The surface this binder covered was an exposed β-strand, with its neighbouring strands and loops, on complement C1q and tumor necrosis factor-related protein 9 from Acanthomorphata. It offered backbone groups for strand pairing, flanked by aromatic and polar side chains.

Here is the target sequence: MDPGRGDNSGEGSAYAEGVVAFTAKLAQADSYPCHTGVLKFANVSINEGDAYNPETGIFTCPVDGFYHFMVHMSVYGRAQCAICKNGDTVVSLYHTSLPDKCSQVASVSGVVKLAQNDKVWVSTWGPGRNDFFTSPDNESIFVGYRLG

And here is the starting minibinder, 67 residues long: KKKKKKKTFLLQVSVYLKDEETGKNVLVTGPMRYTTDEDNKDDLDNDDLDREAEKVAREIIRERRKQ

The predicted pose of the binder on its target:
């Protein structure tokens, strides 16, 4: 009989009872990259449940449920991106400055129902020429968390 | 052969533009319906999108002035 049996019965259930949440920021030094694809928010400040992969920019749903996602982009001109689930647009962002490019922020958010292993990411759309950037006082962030 | 139908994209737009009456820039947000012959968002023309987004934003500004 193991003396420690039963004393640590809760150790293996963190994801079943734990938080799923992430906050990730653009870490790219170039402020105005042209992208045609998944945006990598590589500077992770929160990644509870380890569901967000900063190397790919992809959130993988660990537990069925409803999730809230938000993207907040610092831009100098144009931002055309969307929060995507398994390749389908959930919510879409279009921002532009007229007549001249100016520094601004643009945000979009949505709630989605996910099954385990569903993928969520931020992708560009349109013909390109997005003006995303990040700086100490003007960050671009991707956030997601599980609602109860 | 039958040609393609037009497609309508529903966009939530955010436009930072100069207000004609005040000379100051204003951020305007709102929904936009954009109807086009293109099936794919990646093939849309940014100049055409910006023209439509400007129309939507200017209408919102005009509506604010009525209040």
């Amino acid at each position: 009989m193991d003396p420690g049996r039963g004393d640590n019965s809760g150790e293996g259930s963190a994801y079943a009872e734990g938080v799923v949440a992430f906050t990730a920021k653009l870490a790219q030094a170039d402020s105005y990259p042209c992208h045609t694809g998944v945006l990598k928010f590589a500077n992770v400040s929160i990644n509870e449940g380890d569901a967000y992969n900063p190397e790919t920019g992809i959130f993988t749903c660990p537990v069925d449920g409803f999730y809230h996602f938000m993207v907040h982009m610092s831009v100098y001109g144009r931002a055309q991106c969307a929060i995507c689930k398994n390749g389908d647009t959930v919510v879409s962002l279009y921002h532009t400055s007229l007549p001249d490019k100016c520094s601004q922020v643009a945000s979009v958010s949505g709630v989605v129902k996910l099954a385990q292993n569903d993928k969520v990411w931020v992708s560009t759309w349109g013909p390109g020429r997005n003006d995303f950037f990040t700086s100490p006082d003007n960050e671009s962030i991707f956030v997601g968390y599980r609602l109860g | 052969k039958k040609k393609k139908k037009k497609k309508t994209f529903l966009l939530q737009v955010s436009v930072y533009l100069k207000d004609e009456e005040t000379g100051k820039n204003v951020l305007v947000t709102g929904p936009m319906r954009y109807t086009t012959d293109e099936d794919n968002k990646d093939d849309l023309d940014n100049d055409d999108l910006d023209r439509e987004a400007e129309k939507v934003a200017r209408e919102i500004i005009r509506e604010r002035r009525k209040q």

The binder's first strand paired with the target from Y94 to L98, while a loop and a helix covered target R78, Y94 and W125. Nothing here was measured: the structures and binding effects are a prediction model's presumably sensible guesses. Each round began from the best design so far, which we'll call the parent.

Round one was S14Y/K41L/A53W. Binder S14 paired with the backbone of target Y94 and T96 and hydrogen-bonded to H95, loop residue K41 met target S92 and W125, and helical A53 rested against target Y94. It would seem that these edits left predicted affinity lower. The variant had no reliable placement, perhaps because two large rings crowded the interface.

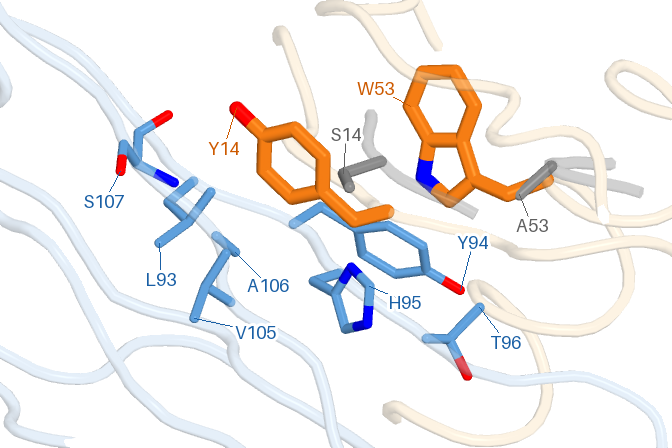
S14Y and A53W overlaid on the parent's pose near target Y94 and H95, with old side chains gray, new ones orange and target residues blue. In every panel, a dashed line is a polar contact in that particular model; the text follows the consensus of the predictions, so the two can differ.

Next came Q12H/V15P/L44E. On the binder's strand, Q12 grazed target S92 through Y94 and V15 leaned on target T96; loop residue L44 brushed target W125 and P127. This set is worth a look, because it impaired modelled binding. No convincing complex emerged. Proline suits strands poorly, which made it one suspect.

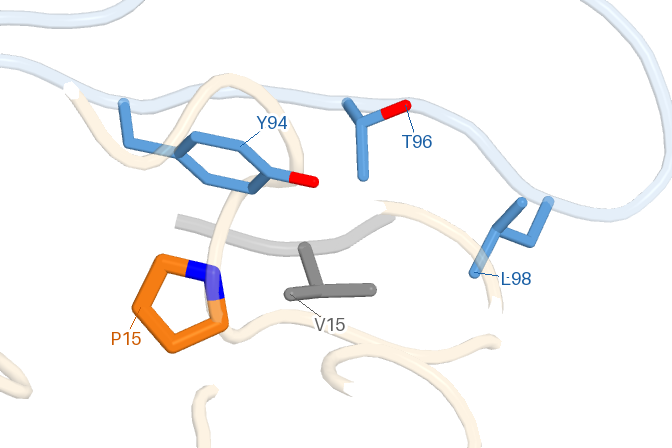
V15P overlaid on the parent's pose beside target Y94, T96 and L98.

Round three tried D42F/D50T/A53L. Loop residue D42 hydrogen-bonded to the backbone of target G126. On the helix, D50 formed a salt bridge with target R78 and a hydrogen bond with target Y94, which binder A53 also touched. Computed affinity following these edits turned out lower. The docking became uncertain, plausibly because both carboxylates were gone.

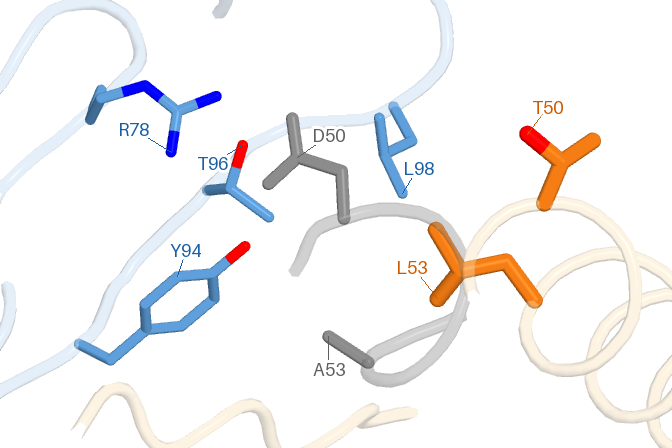
D50T and A53L on the parent's pose, near target R78 and Y94.

V15I/D42E/D50L changed the binder residues facing target T96, G126 and R78, respectively. It would seem that this combination left expected affinity lower. The model could not place it with confidence. Two edits were conservative, so suspicion fell on the leucine, which cannot form a salt bridge.

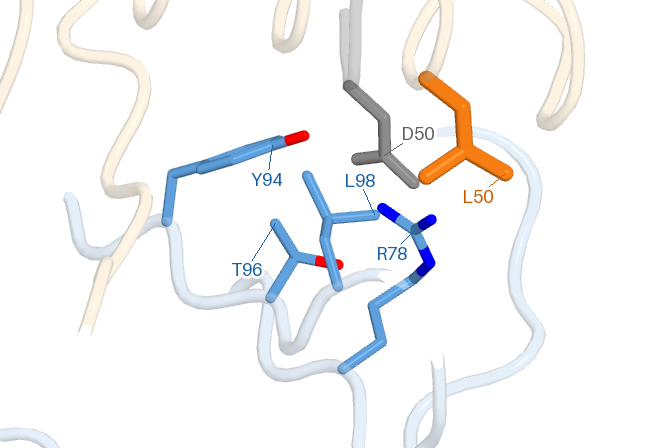
D50L on the parent's pose, among target R78, Y94, T96 and L98.

Round five, S14A/L44V/D50L, altered the serine at target H95, the loop's light contact with target W125, and the aspartate at target R78. It merits a look, because it weakened predicted binding. With no dependable structure, the loss of the serine hydroxyl and of the aspartate charge both remained possible causes.

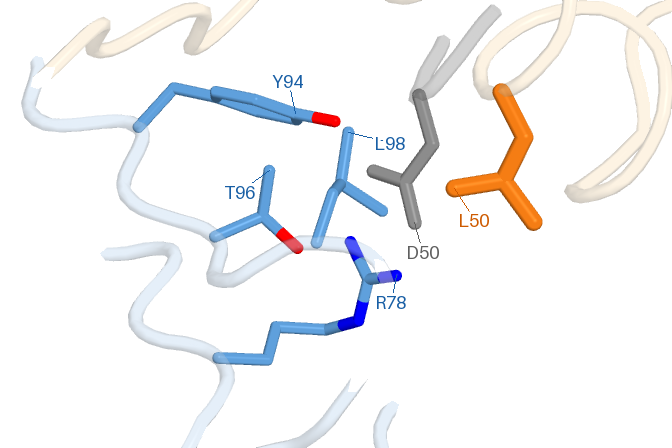
D50L from this variant, superimposed on the parent's pose near target R78 and Y94.

Then came L11F/Y16L/K41N. Binder L11, on the strand, and K41 both lay against target W125, while strand residue Y16 covered target S97, C102 and Q104. Modelled affinity after these edits turned out lower. The binding geometry was unresolved, so the contacts could not say which edit mattered.

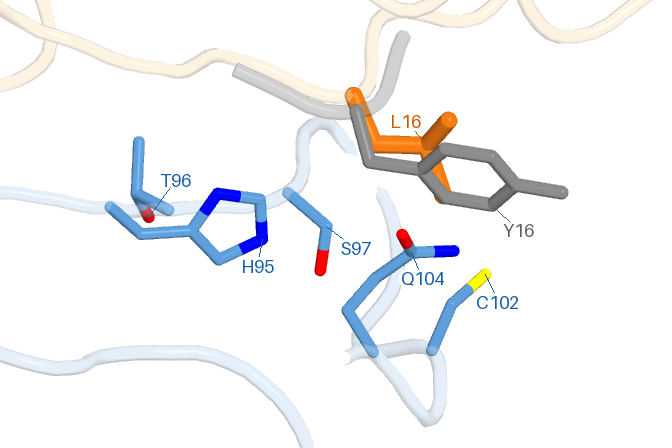
Y16L beside target S97, C102 and Q104.

Round seven, L11K/D42T/D50V, replaced the binder's contacts with target W125, G126 and R78. It would seem that predicted affinity ended up lower. No trustworthy arrangement appeared. Putting a charge at a hydrophobic contact while removing one from a salt bridge may have mismatched both sites.

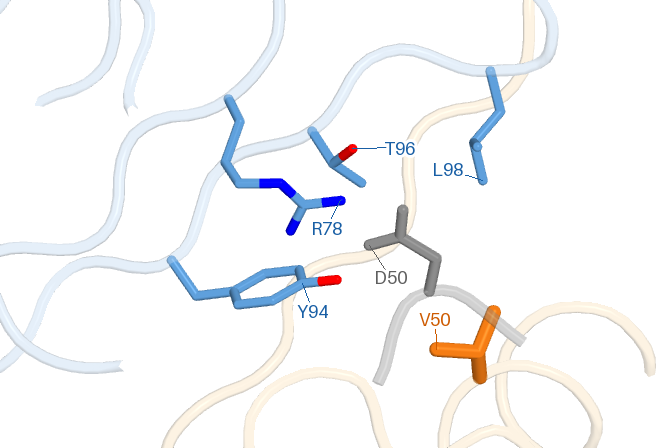
D50V on the parent's pose, with target R78, Y94, T96 and L98.

V13I, a single edit, enlarged a strand residue that sat against target Y94. It is worth a look, because it didn't appreciably move computed binding. Isoleucine touched the same ring, and its extra carbon apparently added little. The starting design remained the parent.

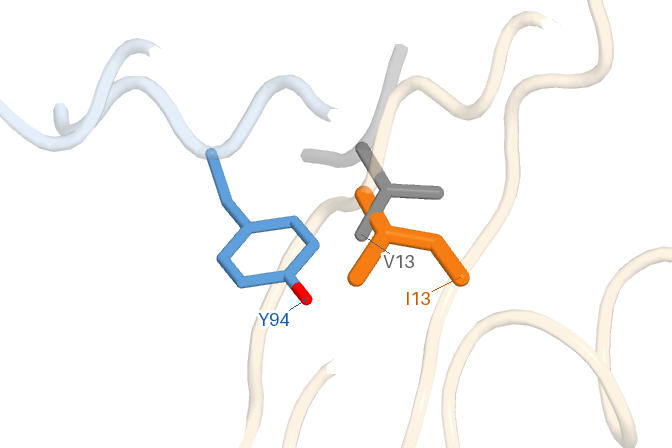
V13I next to target Y94.

Round nine made V15N, at the strand's contact with target T96. Expected affinity following this edit turned out lower, and the binder's position became doubtful. Valine favors strands and offers a nonpolar surface to threonine's methyl group; asparagine probably gave up both advantages.

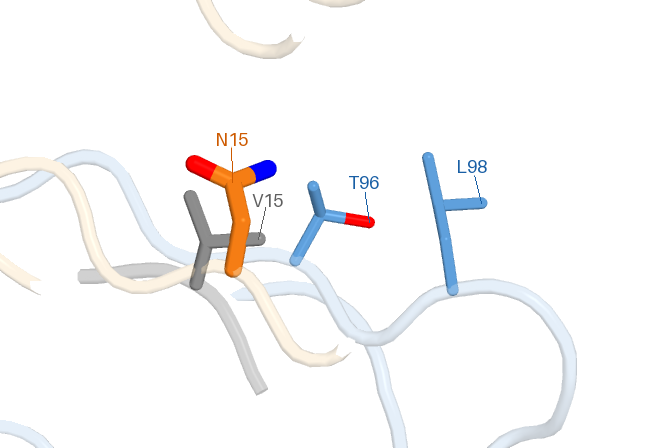
V15N near target T96 and L98.

Round ten made Y16N. The tyrosine had paired with the backbone of target T96 and L98, its ring lying over S97, C102 and Q104. It would seem that Y16N left predicted affinity far higher, and it became the parent. Asparagine kept the pairing and added a hydrogen bond to target S97. Elsewhere, binder Q12 gained backbone pairing with target S92 and contact with V108, and binder L27 reached target Q104, although some contacts with target Y94 loosened. A compact polar side chain may have let the strand settle along more of its length.

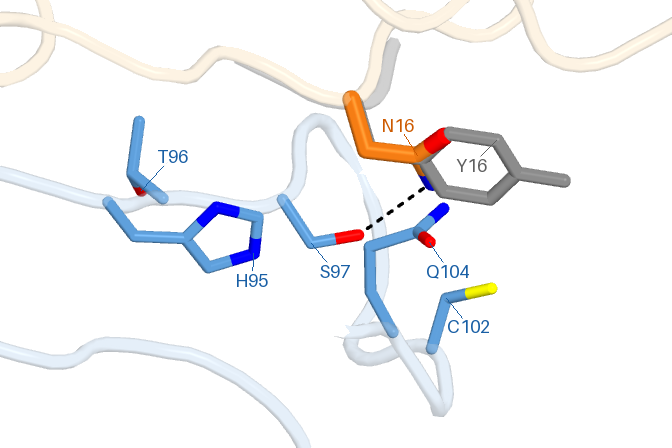
Y16N with target S97, C102 and Q104.

On that parent came S14T/N16D/L17A. Binder S14 and N16 hydrogen-bonded to target H95 and S97, respectively, and strand residue L17 lay against target L98. The trio deserves a look, because it severely impaired modelled binding. No credible complex remained. Branching, a new charge or lost hydrophobic contact could each have unsettled the strand.

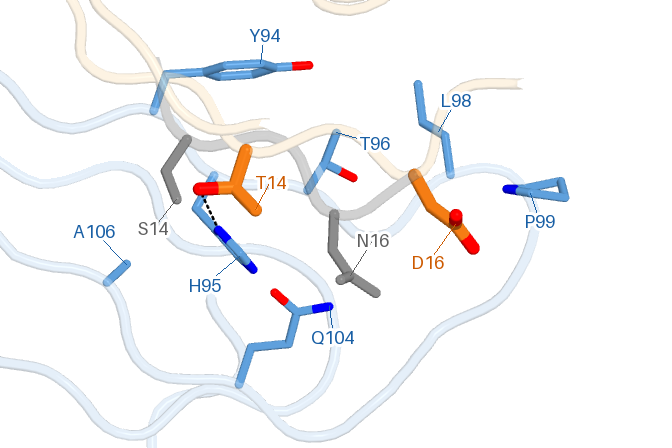
S14T and N16D near target H95, T96 and Q104.

Q12A/S14Y/N16Y changed three binder residues that paired with the target backbone between S92 and L98. Computed affinity following these edits turned out far lower, without a dependable placement. Restoring tyrosine at binder position 16 presumably undid the earlier gain, though the other edits may have contributed.

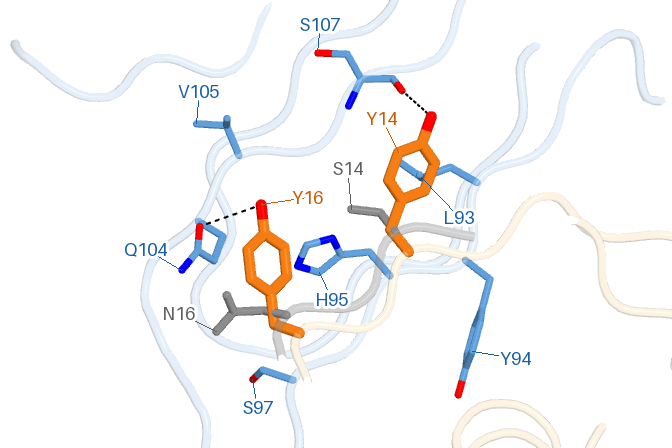
N16Y and S14Y alongside target H95, S97 and Q104.

Round thirteen was V13I/D39E/K41Q. Binder V13 now only grazed target Y94, loop residue D39 had no lasting target contact, and K41 hydrogen-bonded to target T89 and S92 while touching W125. It would seem that these edits left predicted affinity higher, and all three were carried forward. Glutamine kept target S92 and W125 but dropped T89, and the other two residues gained nothing. The contacts did not explain the improvement.

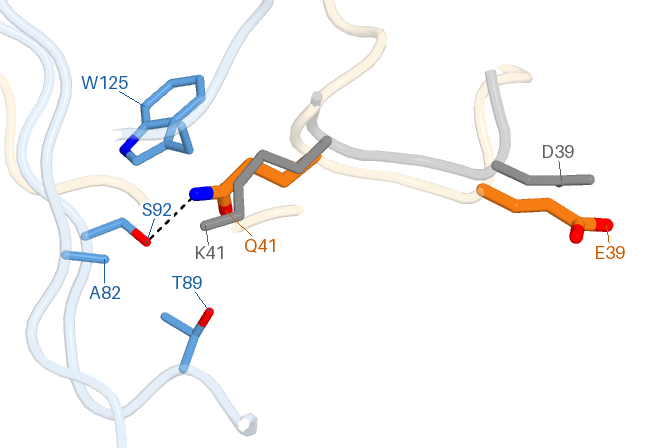
K41Q and D39E, with target T89, S92 and W125.

Next was L17I/N25L/T35E. Binder L17 touched target L98; on the second strand, N25 skimmed target C102 and T35 had no regular partner. This set is worth a look, because it greatly weakened expected binding. The model found no settled fit, possibly because isoleucine's earlier branching suited target L98 less well.

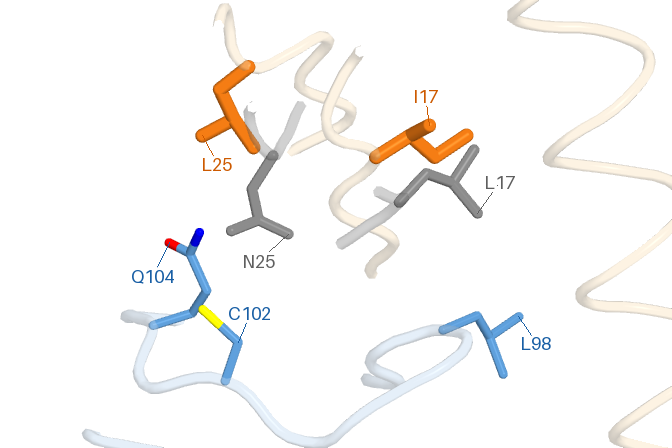
N25L and L17I on the parent's pose, near target L98, C102 and Q104.

E59R reversed the charge of a helix residue with no persistent target contact. Modelled affinity following it turned out far lower. Arginine made no stable contact either, but binder Q12 lost its hold on target S92 and V108, and binder N16 lost target C102. Meanwhile binder I13 and A53 closed on target Y94, and binder L44 on target P127. The charge reversal may have shifted the binder indirectly.

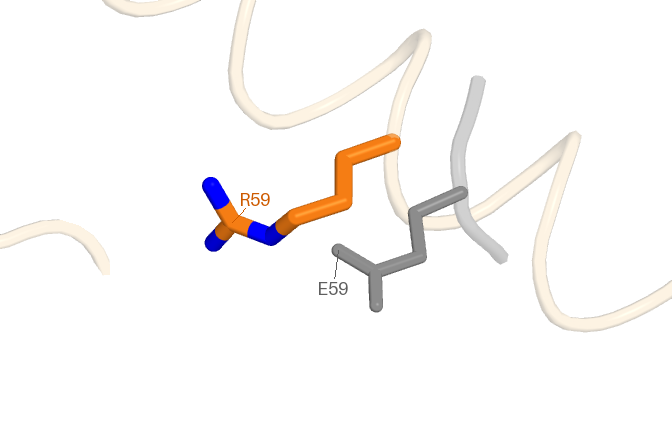
E59R, with no target residue near enough to draw.

Round sixteen tried K3G/F9Y/L17I. Binder K3, in a loop, and F9, on the first strand, had no consistent target partners, whereas L17 met target L98. It would seem that these edits left predicted affinity far lower, with the placement uncertain. L17I had now appeared in two large losses, which was suggestive, but it was never tested alone.

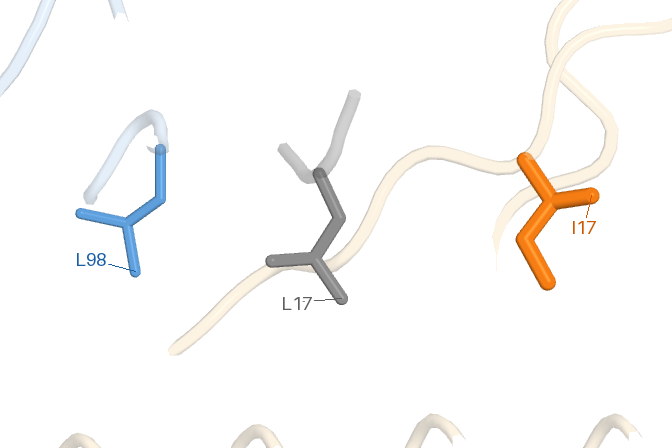
L17I on the parent's pose beside target L98.

The best design overall carried V13I/Y16N/D39E/K41Q, had a confidently modelled interface, and was predicted to bind far better than the start.

Here is its sequence: KKKKKKKTFLLQISVNLKDEETGKNVLVTGPMRYTTDEENQDDLDNDDLDREAEKVAREIIRERRKQ

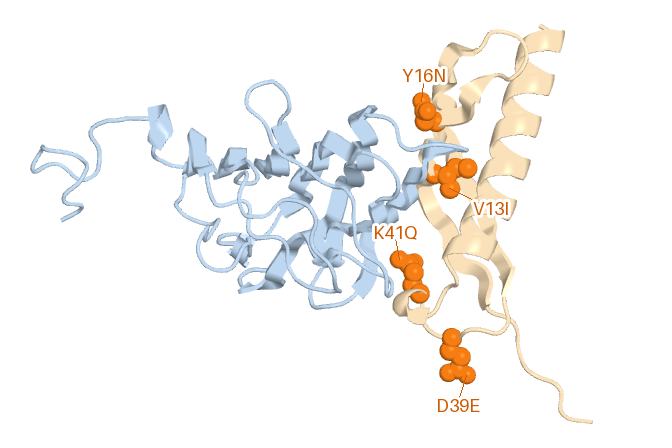
The final complex, with the target pale blue, the binder pale orange and side chains changed from the start as orange spheres.

So what did this target want? The predictions favored a binder strand paired along target S92 to L98 through binder positions 12, 14, 16 and 18. The clearest preferences were asparagine over tyrosine at 16, where it finally hydrogen-bonded to target S97 and Q104, and valine over asparagine at 15. The best design also kept a small serine at 14 by target H95, and leucines at 11 and 17 against target W125 and L98.

Beside the strand, the favored design used polar Q41, D42 and N46 to reach target S92, G126 and Q80, hydrophobic L49 against target Y94 and W125, and acidic D50 opposite target R78. Every variant that replaced binder S14, L17 or D50 fared worse, though always with other edits present. The predictions argued for keeping those residues, for avoiding proline or bulky rings at binder positions 14 to 16, and for caution with charge reversals, even away from the interface.